# Designing a minibinder for an FCD domain-containing protein from Chloroflexota

Target sequence: MGYLKEFVALVARVHDMRLLGGATQVDESTADQLRGIYDRLHEMAVADGAEEMHLAFTIYVSVLEEKCLCHIFAEVHSANAQGEHYRECENRAANTAMDLLSNQFLPRREEFLQAHDLTASELGFPY

Starting binder, 93 residues: SPQASKDTMRNILAQMKKKLDQMLEYTQDPQIAEDVRALRREVERLEAELARTDPNDKDAMKAFRRKLLKAFKAKMDIMSAFHKELRRMAAAA

This is the structural model for those sequences.
Amino acid sequence: MGYLKEFVALVARVHDMRLLGGATQVDESTADQLRGIYDRLHEMAVADGAEEMHLAFTIYVSVLEEKCLCHIFAEVHSANAQGEHYRECENRAANTAMDLLSNQFLPRREEFLQAHDLTASELGFPY
Amino acid sequence: SPQASKDTMRNILAQMKKKLDQMLEYTQDPQIAEDVRALRREVERLEAELARTDPNDKDAMKAFRRKLLKAFKAKMDIMSAFHKELRRMAAAA
Repeated sequence: MGYLKEFVALVARVHDMRLLGGATQVDESTADQLRGIYDRLHEMAVADGAEEMHLAFTIYVSVLEEKCLCHIFAEVHSANAQGEHYRECENRAANTAMDLLSNQFLPRREEFLQAHDLTASELGFPY
Repeated sequence: SPQASKDTMRNILAQMKKKLDQMLEYTQDPQIAEDVRALRREVERLEAELARTDPNDKDAMKAFRRKLLKAFKAKMDIMSAFHKELRRMAAAA
């Protein structure tokens, strides 16, 4: 399956997916690289019928970008009370990303893999 | 379940509007504001279309999901422009 193989090849190069939802290590550079991967995969998702899995990945990447946005706002407002608000928003976005990975992306991936009689392990998914 | 898929997509659209409104509140770039408003109208149109879509019609749901992916990509493109605006403001401070 072209979408799945490209997903593994591209994501493994830029990010350990196990860390995305809970890790504070996703910075703007990593989010930009994941966005480039998303853009490449977007066209393949329709061709390969992976729309549900790709939608879950889309939302996940978007929440990571939101996390980075909140981080920037927290820096801009570091000297006032709004800074604490944006740090809280960043933490919520990070927790949301972890929830999306576990409860939306992985189940949609498993459904797509099962529909094609494949396993994550045999494709080389790191998680 | 087909109804759960429809409910999920409805929630996605509602969250997209919330994020667009947040960007609109903070942006000082008139091009970003225009793009946000245009996409917000598209999201509202998609909400109306989803409401009329039979969740048991697999072809209609698949076609709608493709529209949702396109709208979401547009949101992410606007978000990228907004991040650049924020970085310029942070660098100026």

All structures and binding outcomes here are computed, not measured.

## Step 1

Do Q22D, R66E and L68V together compromise binding?

Prediction: Yes, severely, and the starting design remains the running best. No reliable pose emerges. In helix 3, binder Arg66 had a salt bridge with target Glu51, and binder Leu68 rested on target Leu55. Both new acids may face repulsion, since binder Gln22 in helix 1 grazed target Glu66, but no single mutation can be blamed.

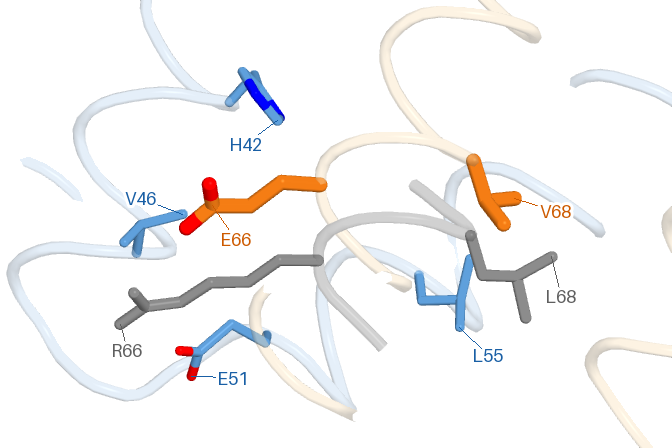
R66E and L68V near target Val46, Glu51 and Leu55, with old side chains gray, new ones orange and target residues blue. In every panel, a dashed line is a polar contact in that particular model; the text goes by what most predictions agree on, which may be fewer bonds.

## Step 2

After L68E, R87V and A90L, does the binder attach better?

Prediction: No, far less well, again without a dependable pose. L68E puts a charge where leucine met target Leu55, and R87V removes the side chain that paired with target Glu28 and Glu75. Either could be costly. Binder Ala90 only brushed target Val76.

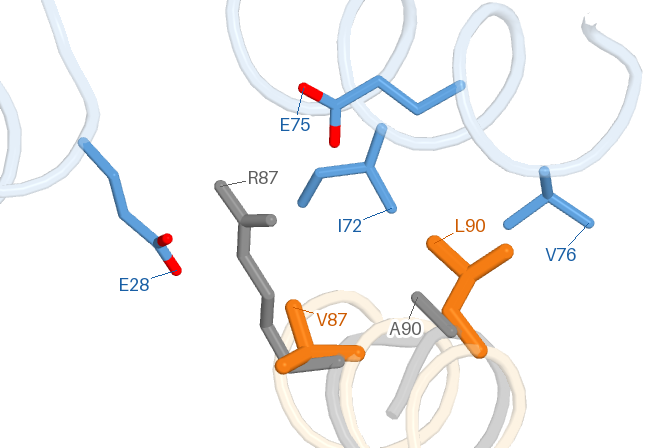
R87V and A90L, overlaid on the earlier pose, near target Glu28, Ile72, Glu75 and Val76.

## Step 3

Is R66K expected to enhance or reduce affinity?

Prediction: It reduces affinity. Lysine keeps the contact with target Val46 but loses the salt bridge to Glu51, perhaps because it has less reach than arginine. Binder Met79 and Ser80 also lose contacts.

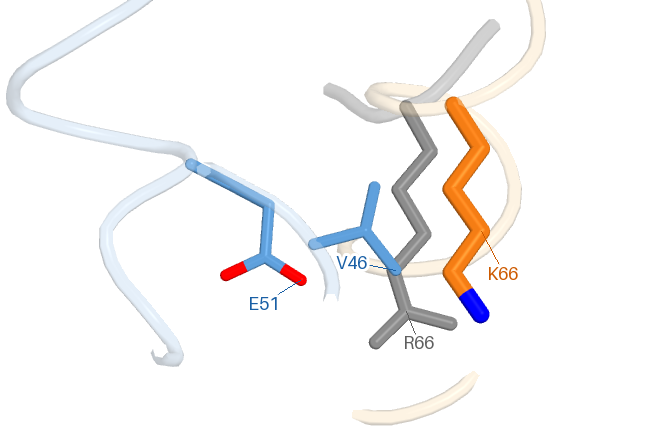
R66K beside target Val46 and Glu51.

## Step 4

What does L68F do to the interaction?

Prediction: It loosens it. Phenylalanine still meets target Leu55 but finds no new partner, while binder Phe72 loses target Ile59. The larger ring may disturb the packing nearby.

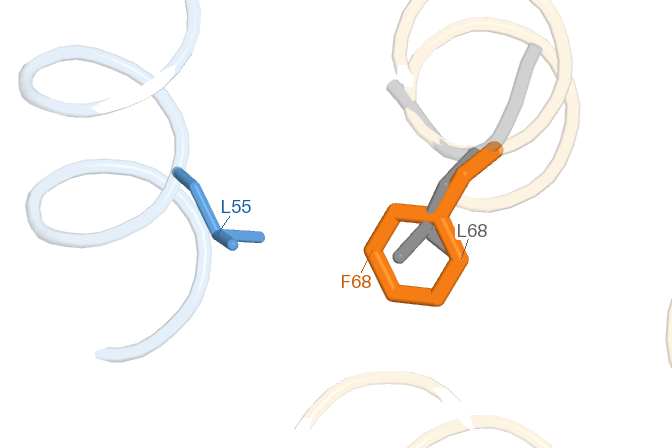
L68F beside target Leu55.

## Step 5

Does H83M compromise binding?

Prediction: No, it strengthens binding, and this design becomes the running best. In helix 3, binder His83 lay against target Leu69 alone, whereas methionine also reaches Cys68 and Ile72. A flexible, nonpolar chain probably suits this hydrophobic patch better than a polar ring.

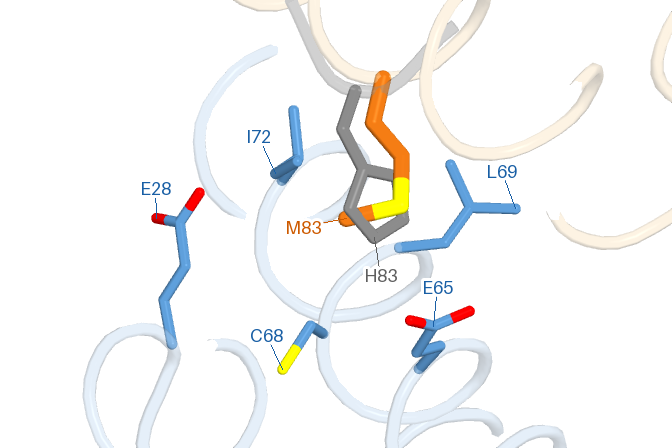
H83M among target Cys68, Leu69 and Ile72.

## Step 6

With Y26W, F72W and S80Y added, does the binder attach better?

Prediction: No, much less well, so H83M alone is kept. Binder Trp26 touches more of the target but gives up tyrosine's hydrogen bond to target Tyr86. Binder Trp72 gains target Tyr38 and a hydrogen bond to Ser62, while binder Tyr80, like serine, only skims target Arg35. Elsewhere, contacts with target Leu55 and Glu51 disappear. The combined bulk may keep the helices from seating well.

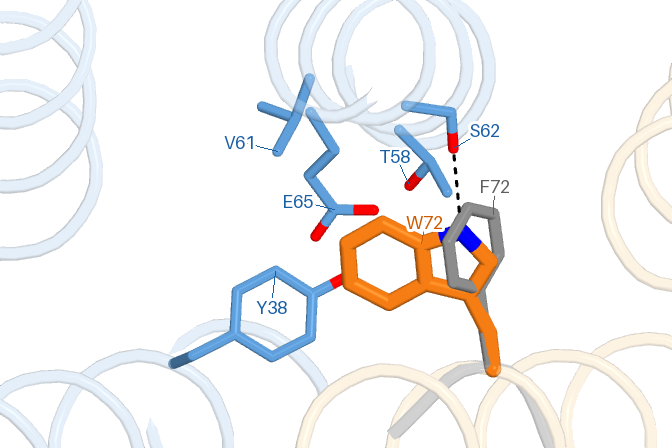
F72W, with the old binder overlaid on the new pose, near target Tyr38, Thr58 and Ser62.

## Step 7

Are L69E, K75R and A90Q together expected to enhance or reduce affinity?

Prediction: They reduce it sharply, leaving no credible pose. Binder Leu69 nestled against target Glu51, His54 and Leu55, where a glutamate would likely be partly buried beside a like charge. Binder Lys75 and Ala90 had only glancing contacts, so L69E is the main suspect, though it is not isolated.

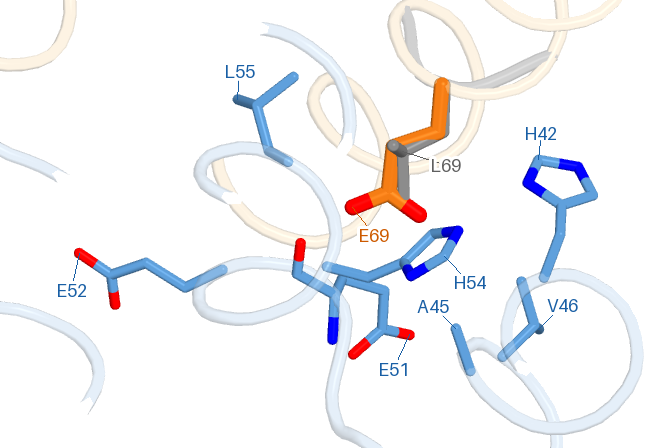
L69E, overlaid on the earlier pose, near target Glu51, His54 and Leu55.

## Step 8

What does K19Q do to the interaction?

Prediction: It loosens it. In helix 1, binder Lys19 trades its salt bridge with target Glu66 for a hydrogen bond to the backbone of Ser62. Binder Gln15 and Lys18 take up Glu66 instead, but apparently do not make up the difference.

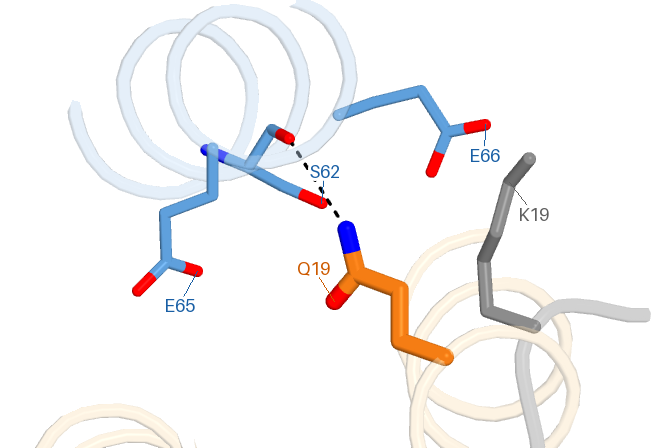
K19Q near target Ser62, Glu65 and Glu66.

## Step 9

Does S80N compromise binding?

Prediction: Yes, binding weakens. Like serine, asparagine hardly reaches target Arg35. Binder Met79 loses target Glu65 while binder Arg87 gains target Glu28, so the contacts offer no clear explanation.

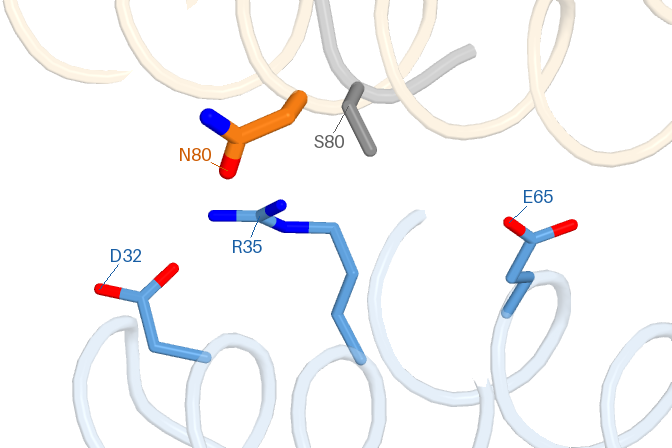
S80N near target Asp32, Arg35 and Glu65.

## Step 10

After Y26R, does the binder attach better?

Prediction: No, far less well. Arginine in this helix 1 position keeps both the packing against target Phe73 and a hydrogen bond to Tyr86. Farther away, binder Ile12 loses target Leu55. An aromatic neighborhood may suit tyrosine better than a charge, but the contacts do not account for so large a drop.

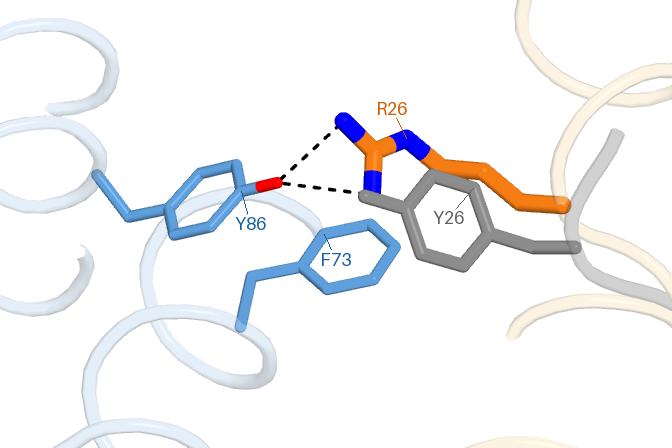
Y26R beside target Phe73 and Tyr86.

## Step 11

Is A90L alone expected to enhance or reduce affinity?

Prediction: Neither, and the running best stands. Leucine lies against target Glu75 and Val76, where alanine merely brushed Val76. Near the end of helix 3, the extra contact seems to be worth little. This also suggests that the loss in step 2 came from the other mutations.

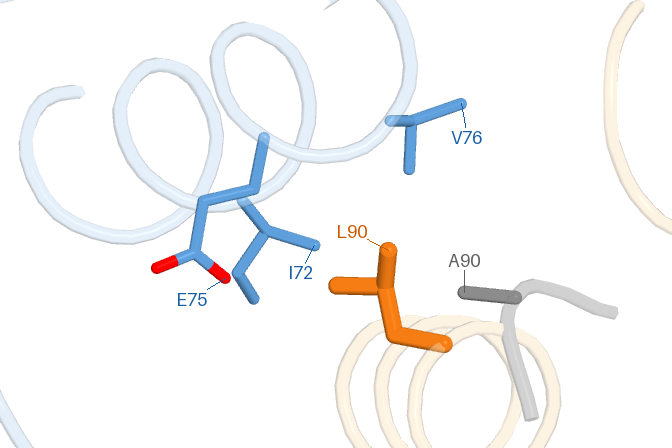
A90L near target Ile72, Glu75 and Val76.

## Step 12

What does R87E do to the interaction?

Prediction: It loosens it greatly. In the running best, binder Arg87 leans on target Ile72, whereas glutamate holds no lasting contact. The pose shifts, and contacts with distant target Leu55 and Glu51 are lost. Repulsion from target Glu28 and Glu75 is a plausible cause.

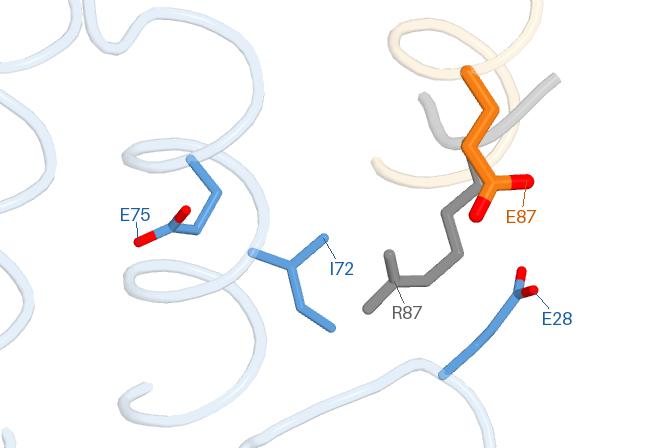
R87E near target Glu28, Ile72 and Glu75.

## Step 13

Do T8F, F72M and R87L together compromise binding?

Prediction: No, they strengthen it, and all three join H83M in the running best. In helix 1, binder Thr8 had no stable partner, but phenylalanine settles among target Leu55, Ala56, Leu100, Gln104 and Arg108. Binder Met72 touches target Tyr38 and Ile59, where phenylalanine met Thr58 and Ser62. Binder Leu87 keeps target Ile72, so a positive charge appears unnecessary there. The gain belongs to the set, and comes despite binder Arg66 losing its salt bridge.

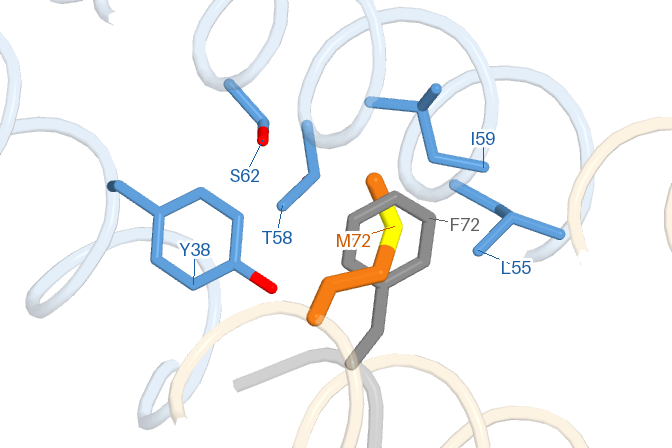
F72M among target Tyr38, Thr58, Ile59 and Ser62.

## Step 14

After the reversal F8T, does the binder attach better?

Prediction: No, less well, so binder Phe8 stays. Threonine loses all the ring's contacts. Binder Arg66 regains its salt bridge to target Glu51, but binder Arg65 loses its own to target Glu52. This reversal isolates Phe8 as a contributor, probably because it covers nonpolar surface that threonine cannot reach.

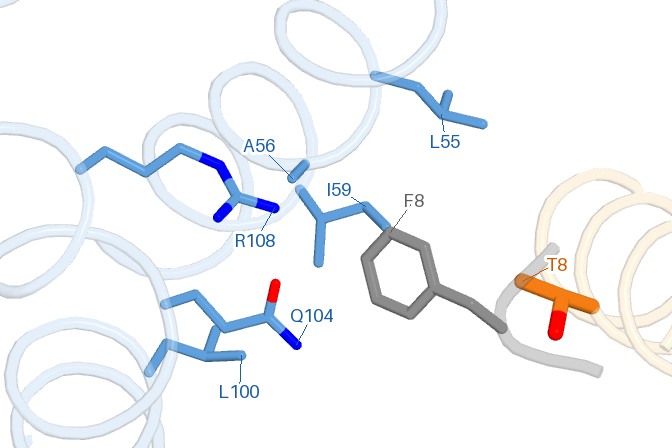
F8T near target Leu55, Ala56, Leu100, Gln104 and Arg108.

## Step 15

Is R65E expected to enhance or reduce affinity?

Prediction: It reduces affinity greatly. In helix 3, binder Arg65 lay along target Glu51 and Leu55 and formed a salt bridge with Glu52. Glutamate still touches Leu55 but sets a negative charge beside Glu52, likely turning attraction into repulsion. Binder Phe8 also loses target Leu55.

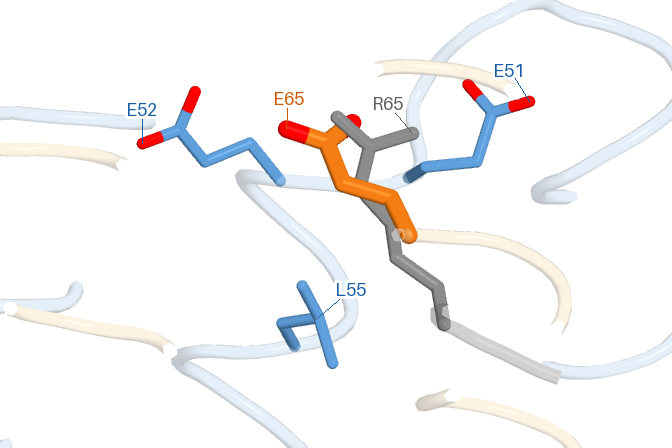
R65E beside target Glu51, Glu52 and Leu55.

## Step 16

What does R65Y do to the interaction?

Prediction: It loosens it, though less than R65E does. Tyrosine preserves the packing on target Glu51 and Leu55 but cannot form the salt bridge, and binder Met9 and Leu69 lose target Leu55. Together, the two mutations suggest that removing this positive charge is costly and reversing it costlier still.

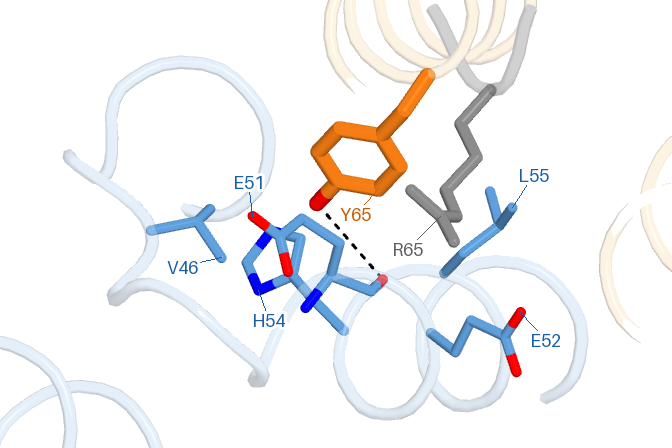
R65Y near target Glu51, Glu52 and Leu55.

## The final design

The best design comes from step 13 and carries T8F, F72M, H83M and R87L. It is predicted to bind far better than the start, with a confidently modelled interface.

Final binder: SPQASKDFMRNILAQMKKKLDQMLEYTQDPQIAEDVRALRREVERLEAELARTDPNDKDAMKAFRRKLLKAMKAKMDIMSAFMKELLRMAAAA

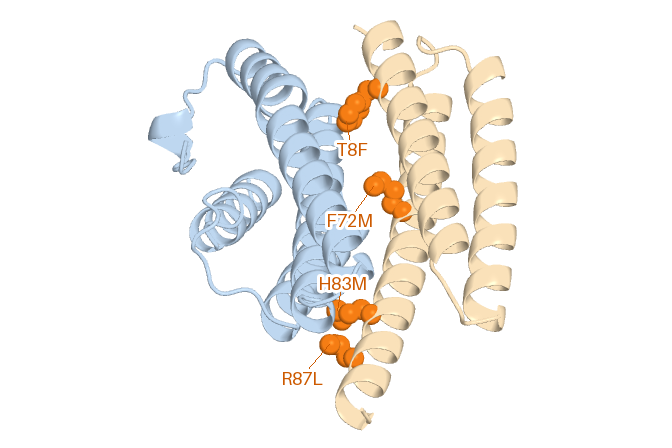
The final complex, with the target pale blue, the binder pale orange and the side chains that differ from the start as orange spheres.

## What this target wants from a binder

The predictions favor nonpolar side chains at two hydrophobic patches. Around target Leu55 and Ile59, binder Phe8 supplies a large ring, supported by Met9, Ile12, Leu69 and Met72. Around target Leu69, Ile72 and Phe73, binder Met83 supplies a flexible chain, joined by Met79, Phe82, Leu86 and Leu87. Phe8 and Met83 have direct support from single mutations, while Met72 and Leu87 are favored only as part of a set.

The predictions also favor positive charges facing the target's acids, notably binder Arg65 at target Glu52 and binder Lys19 at target Glu66. Binder Asp77 adds a salt bridge to target Arg35, though it is never varied. Binder Tyr26, Arg66, Leu68 and Ser80 are best retained, since every design that changes them scores worse.

The changes to avoid are acids at binder positions 65 and 87, and probably at 66, 68 and 69, along with extra bulk at 68 and 80. More contact alone, as with binder Leu90, does not ensure stronger predicted binding.